Scientist: Which surface of the target does this antibody Fv cover?

Colleague: The target is an ATP-binding protein from Microbacterium. VH lies against a helix and an exposed strand edge, while VL covers a neighboring, partly hydrophobic patch. Both reach a polar loop.

Scientist: Here is the target sequence: MEIRIGIANTGRELNFETSESAETVRASVAKALDASASHVSFADSKGNSYIVPTASLAYVELGTEEARRIGFVG

And the starting design: VH: QVQLVQSGAEVKKPGASVKVSCKASGYTFTRSAINWVRQAPRQGLEWMGMILPSLDLARYAQKFKDRVTMTRDTSTSTVYMELSSLRSEDTAVYYCARYGKDPRTGKMKAYWGQGTLVTVSS VL: DIVMTQTPLSLSVTPGQPASISCRSSESLLWIDDDNLLYWYLHKPGQPPQLLIYLASDRASGVPDRFSGSGSGTDFTLKISRVEAEDVGVYYCMQSNGSSWTFGGGTKVEIK

Colleague: Numbering runs sequentially along each chain, and residues without a VH or VL label are the target's. Every structure and effect on binding comes from a model's predictions, with nothing measured.

Scientist: The first step puts glutamine in place of VH Met108, which rests against target Thr10 and Gly11 from CDR-H3. What happens?

Colleague: The modelled interaction gets stronger, and this becomes the current lead. Glutamine lies against Asn9 and Thr10, and its amide probably suits that polar loop.

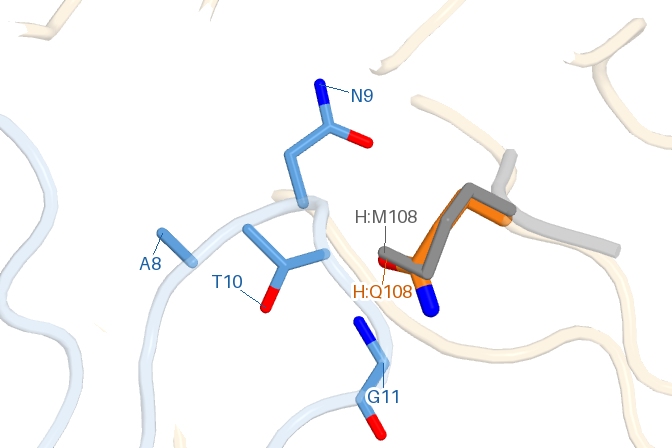
Glutamine in place of VH Met108 near target Asn9, Thr10 and Gly11, with the old side chain gray, the new one orange and the target blue. Only one of the repeated predictions is pictured each time, with dashes for its possible hydrogen bonds; the text counts only contacts that most of the models share.

Scientist: In CDR-L1, what about valine in place of VL Trp31 and glutamine in place of VL Ile32?

Colleague: The tryptophan covers Ile7, Val52 and Pro53 and hydrogen-bonds to the Ile51 backbone; the isoleucine touches Arg12. Computed binding goes down. Neither replacement holds a steady contact, which likely leaves the patch exposed.

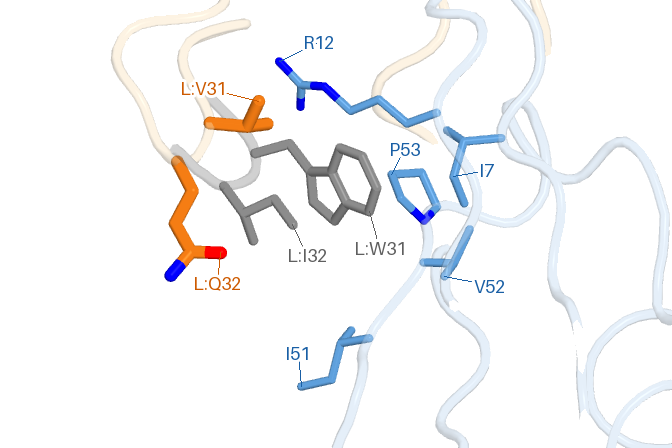
Valine and glutamine in place of VL Trp31 and Ile32, near target Ile7, Arg12 and Pro53.

Scientist: And lysine in place of VL Ser96, in CDR-L3?

Colleague: Serine touches Ala55 and bonds to Ser56 through both backbone and side chain. The calculation disfavors the mutation. Lysine keeps the backbone bond, so the missing hydroxyl bond may be the cost.

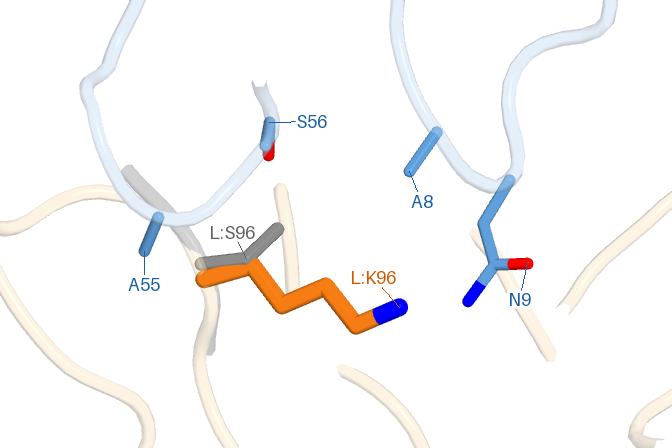
Lysine in place of VL Ser96, near target Ala55 and Ser56.

Scientist: VL Leu37 sits against Pro53. How does arginine fare in its place?

Colleague: It is predicted to be harmful. Arginine only grazes Pro53 and its surroundings, apparently trading a hydrophobic contact for an unpartnered charge.

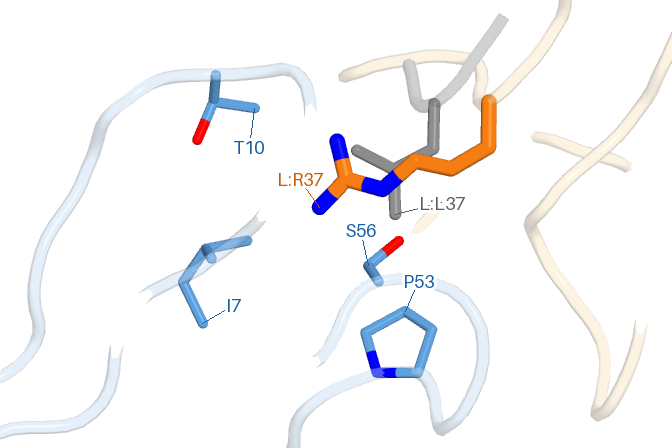
Arginine in place of VL Leu37, near target Ile7, Thr10, Pro53 and Ser56.

Scientist: What does threonine do in place of VH Arg59, in CDR-H2?

Colleague: Arginine lies along Leu33 and Ser36, bonding to both backbones. The modelled interaction gets much weaker. No reliable pose emerges, though threonine is plausibly too short to span that gap.

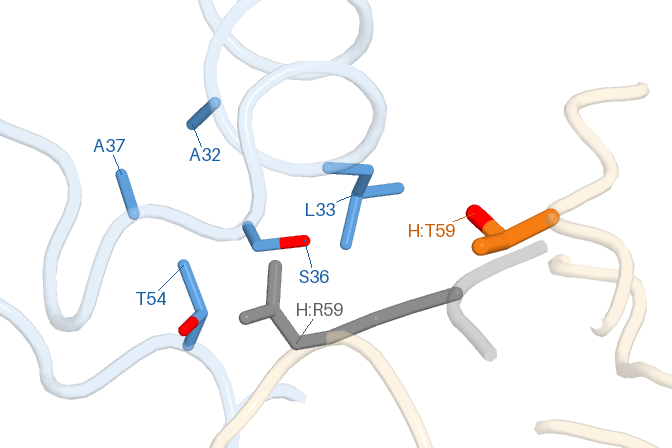
Threonine in place of VH Arg59, near target Leu33 and Ser36.

Scientist: How about phenylalanine in place of VH Ser54, with tryptophan in place of VH Ala58?

Colleague: The serine touches Tyr59 and bonds to the Val60 backbone; the alanine just brushes Leu33. Computed binding drops sharply. Phenylalanine meets Phe72 instead, and tryptophan still only skims Leu33. The lost bond may matter, but either mutation could contribute.

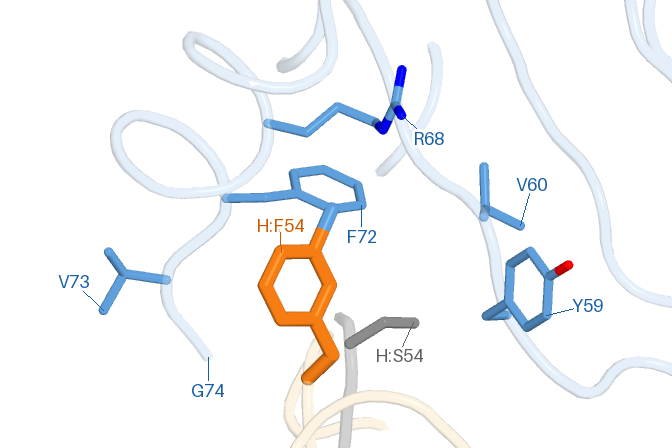
Phenylalanine in place of VH Ser54, near target Tyr59, Val60 and Phe72.

Scientist: Suppose phenylalanine in place of VH Ser54 comes with threonine in place of VL Tyr54, a framework residue that scarcely reaches Asn9?

Colleague: That pair is far inferior by the score. Threonine bonds to the Asn9 backbone, while phenylalanine touches Glu61 and Leu62 without bonding to Val60. Losing the serine is the shared suspect, though neither step isolates it.

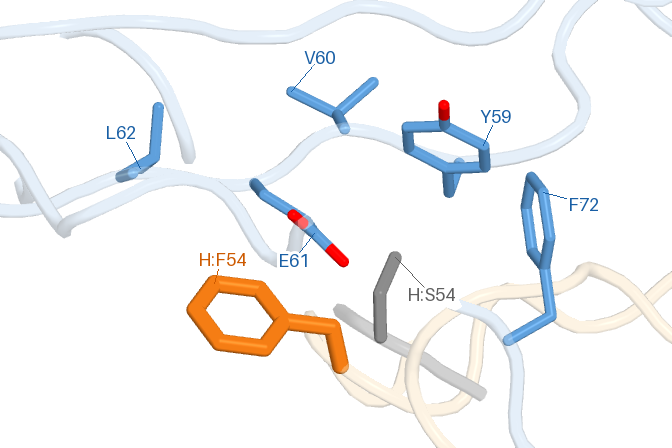
Phenylalanine in place of VH Ser54, near target Val60, Glu61 and Leu62.

Scientist: And next door, phenylalanine in place of VH Leu55?

Colleague: Leucine nestles among Arg26, Val29 and Val60, its backbone bonding to Arg26. The modelled interaction weakens. The ring adds contact with Leu62 but the bond disappears, perhaps because its bulk shifts the loop.

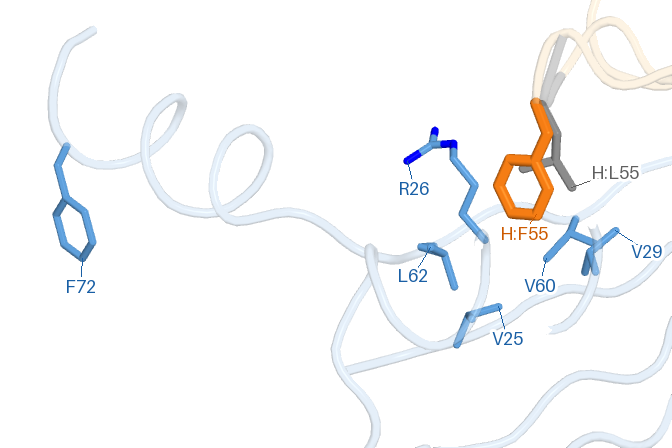
Phenylalanine in place of VH Leu55, near target Arg26, Val29, Val60 and Leu62.

Scientist: In CDR-H1, what follows from methionine in place of VH Arg31 and leucine in place of VH Ala33?

Colleague: Arginine touches Tyr59 and forms a salt bridge with Glu61; alanine pairs backbone to backbone with target Ala58. The calculation strongly disfavors the pair. The resulting pose is uncertain, so lost charge pairing and crowding at the strand are only guesses.

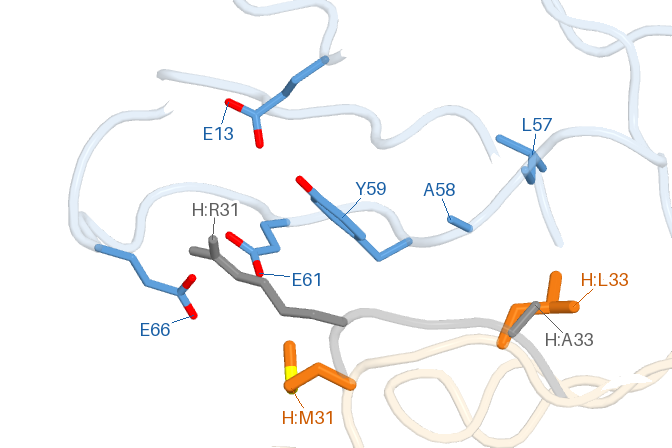
Methionine and leucine in place of VH Arg31 and Ala33, near target Ala58, Tyr59 and Glu61.

Scientist: Back at the hydrophobic patch and Arg12, what about leucine in place of VL Trp31 and aspartate in place of VL Ile32?

Colleague: The pair is predicted to be harmless, with no clear gain, so the current lead stays. Leucine keeps only Pro53, while aspartate forms a salt bridge with Arg12 that may offset the loss.

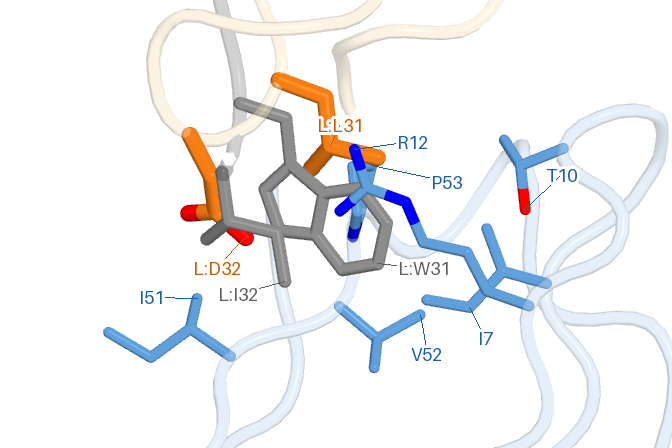
Leucine and aspartate in place of VL Trp31 and Ile32, near target Arg12 and Pro53.

Scientist: VL Asp35 already pairs with Arg12. What about glutamate in its place?

Colleague: Computed binding is essentially unchanged, and aspartate stays. The salt bridge persists, suggesting that either length can deliver the charge.

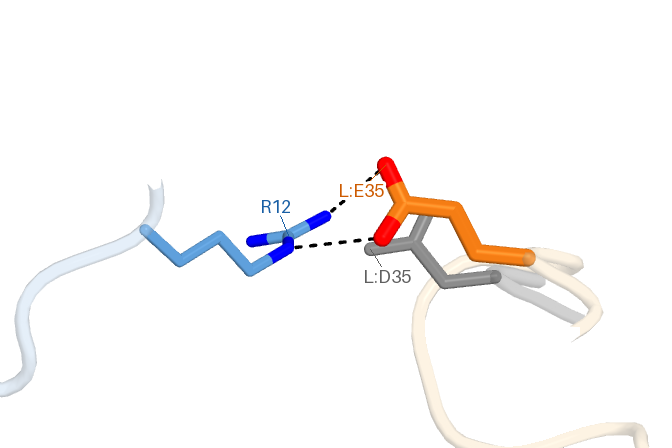
Glutamate in place of VL Asp35, near target Arg12.

Scientist: What does valine alone do in place of VL Trp31, the residue covering Ile7, Val52 and Pro53?

Colleague: It is inferior by the score. Valine finds no stable contact, probably for lack of reach, so this mutation could by itself explain the second step.

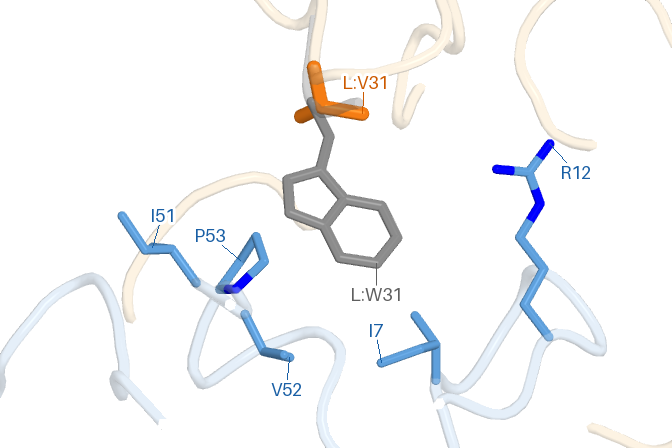
Valine in place of VL Trp31, near target Ile7, Val52 and Pro53.

Scientist: And tyrosine in place of VL Trp31, on that same patch?

Colleague: Computed binding goes up, and tyrosine joins the current lead. It contacts Ile7, Ile51 and Pro53 and keeps the bond to the Ile51 backbone. A smaller ring that still donates a hydrogen bond may fit more comfortably. Elsewhere, VH Arg31 gains a salt bridge with Glu13.

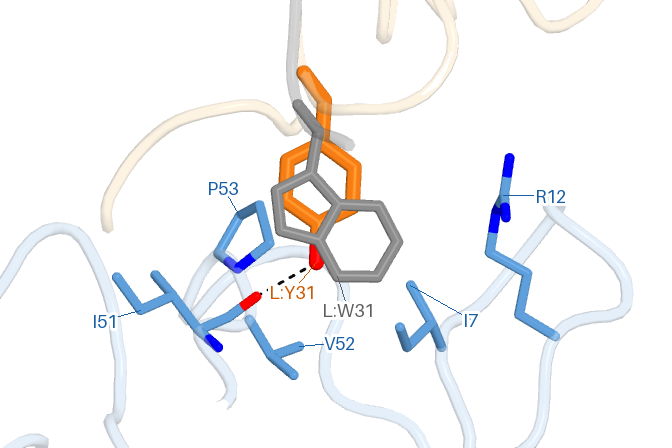
Tyrosine in place of VL Trp31, near target Ile7, Ile51 and Pro53.

Scientist: What about isoleucine in place of VH Leu52, together with valine in place of VL Trp101?

Colleague: The leucine touches target Leu57 and Ala58, and the tryptophan bonds to the Ala55 backbone. The calculation favors the pair, and both enter the current lead. Isoleucine keeps target Leu57 and valine hardly reaches Ala55, but VH Met50 now meets Ala55 and VL Tyr39 regains a bond to the Asn9 backbone. The Glu13 bridge goes. The interface may settle more snugly, though neither mutation can be credited alone.

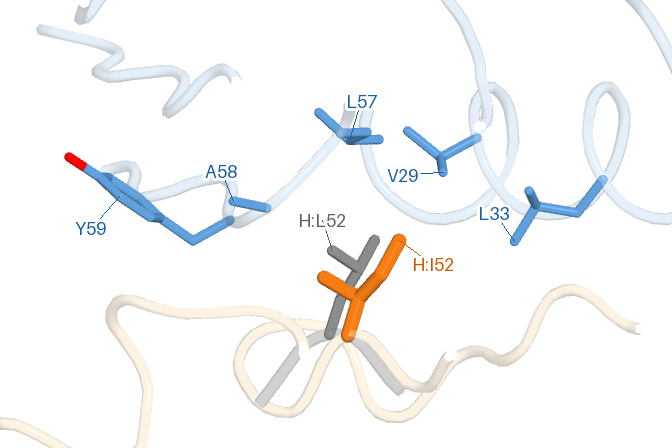
Isoleucine in place of VH Leu52, near target Leu57 and Ala58.

Scientist: VL Asn97 lightly brushes His39 and Pro53. How does aspartate do in its place?

Colleague: The modelled interaction gets weaker. Aspartate skims Ser38 and Pro53, and VL Tyr39 loses its bond to Asn9. The faint local contacts don't explain the result.

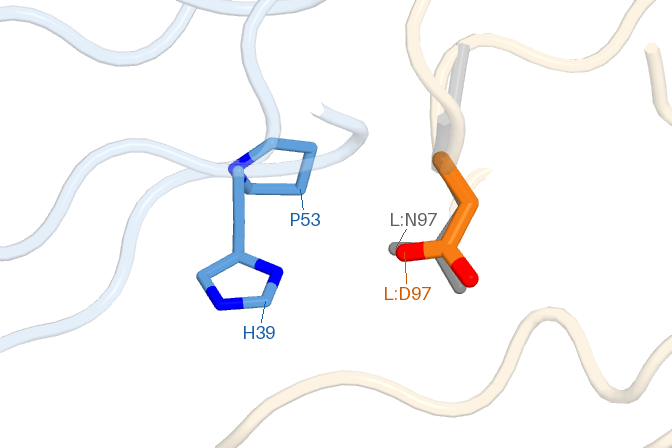
Aspartate in place of VL Asn97, near target His39 and Pro53.

Scientist: And histidine in place of VL Asn97, at that same rim?

Colleague: It is about level by the score, so asparagine stays. Histidine only grazes Ser38, His39 and Pro53, seemingly too little to matter.

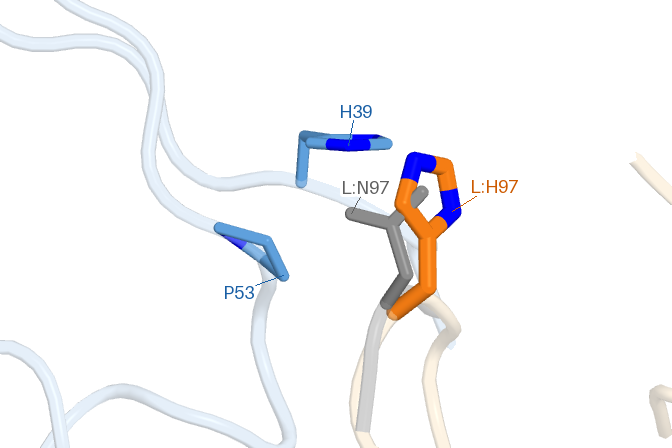
Histidine in place of VL Asn97, near target His39 and Pro53.

Scientist: What happens with glutamate in place of VL Tyr31, which covers Ile7, Ile51 and Pro53?

Colleague: It is predicted to be very harmful. Glutamate forms a salt bridge with Arg12, which apparently cannot repay the lost ring contacts and bond to Ile51.

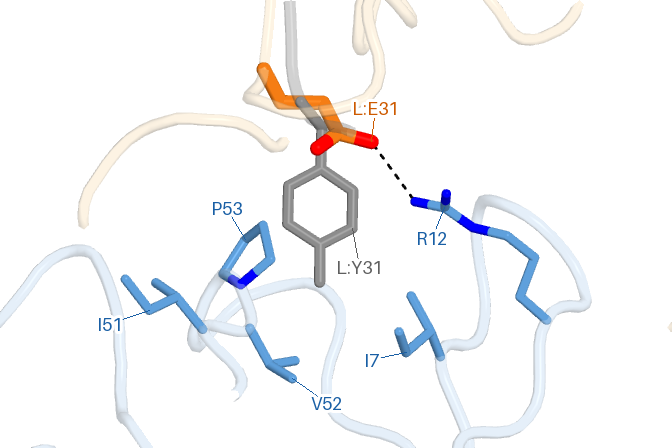
Glutamate in place of VL Tyr31, near target Ile7, Arg12, Ile51 and Pro53.

Scientist: And isoleucine in place of VH Ala33, with tryptophan in place of VL Tyr31?

Colleague: Alanine touches target Ala58 and pairs with its backbone, while tyrosine holds the hydrophobic patch. Computed binding falls steeply. Isoleucine touches target Ala8 and Ala58 but loses the backbone bond; tryptophan keeps Ile7, Pro53 and the Ile51 bond. Bulk may pry the backbones apart, but this step also undoes a favored mutation, so the blame is uncertain.

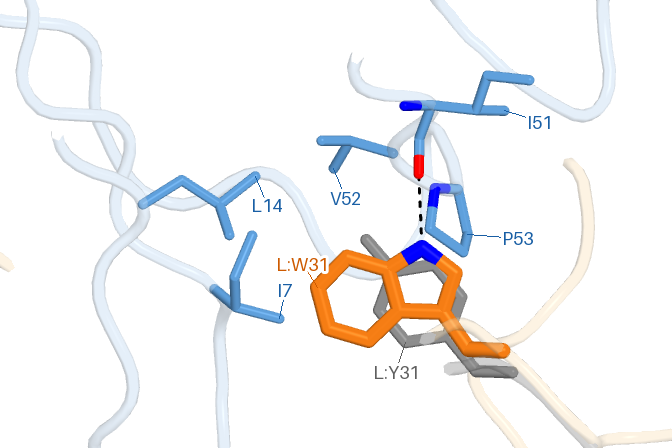
Tryptophan in place of VL Tyr31, near target Ile7, Ile51 and Pro53.

Scientist: Which design comes out best overall?

Colleague: The one carrying VH Ile52 and Gln108 with VL Tyr31 and Val101. It is far superior to the start by the score, and its interface is confidently predicted.

Its sequence is: VH: QVQLVQSGAEVKKPGASVKVSCKASGYTFTRSAINWVRQAPRQGLEWMGMIIPSLDLARYAQKFKDRVTMTRDTSTSTVYMELSSLRSEDTAVYYCARYGKDPRTGKQKAYWGQGTLVTVSS VL: DIVMTQTPLSLSVTPGQPASISCRSSESLLYIDDDNLLYWYLHKPGQPPQLLIYLASDRASGVPDRFSGSGSGTDFTLKISRVEAEDVGVYYCMQSNGSSVTFGGGTKVEIK

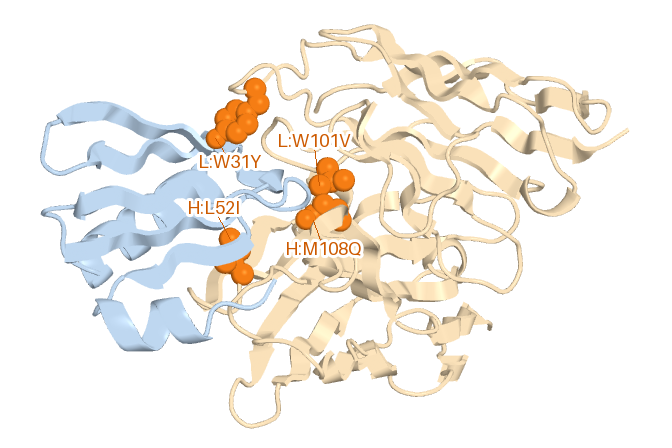
The final complex, with the target pale blue, the binder pale orange and side chains that differ from the start as orange spheres.

Scientist: So what does this target want from a binder?

Colleague: On the VL side, the predictions favor an aromatic hydrogen-bond donor at position 31, with tyrosine the best of those tried, to cover Ile7 and Pro53 and bond to Ile51. They also favor keeping hydrophobic VL Leu37 and the small hydroxyl of VL Ser96. Either acid at VL 35 pairs with Arg12.

On the VH side, they favor glutamine at 108 against the polar loop, leucine at 55 against the helix and a long arginine at 59. VH Ile52 and VL Val101 are favored as a pair. Along the strand edge, they point to keeping VH Arg31 opposite Glu61 and the small VH Ala33 and Ser54, though that evidence comes from paired mutations.

They argue against bulk where the binder bonds to the strand's backbone, valine or glutamate at VL 31, arginine at VL 37, lysine at VL 96 and aspartate at VL 97. A new contact is seldom predicted to help when it costs hydrophobic cover or a hydrogen bond to the target's backbone.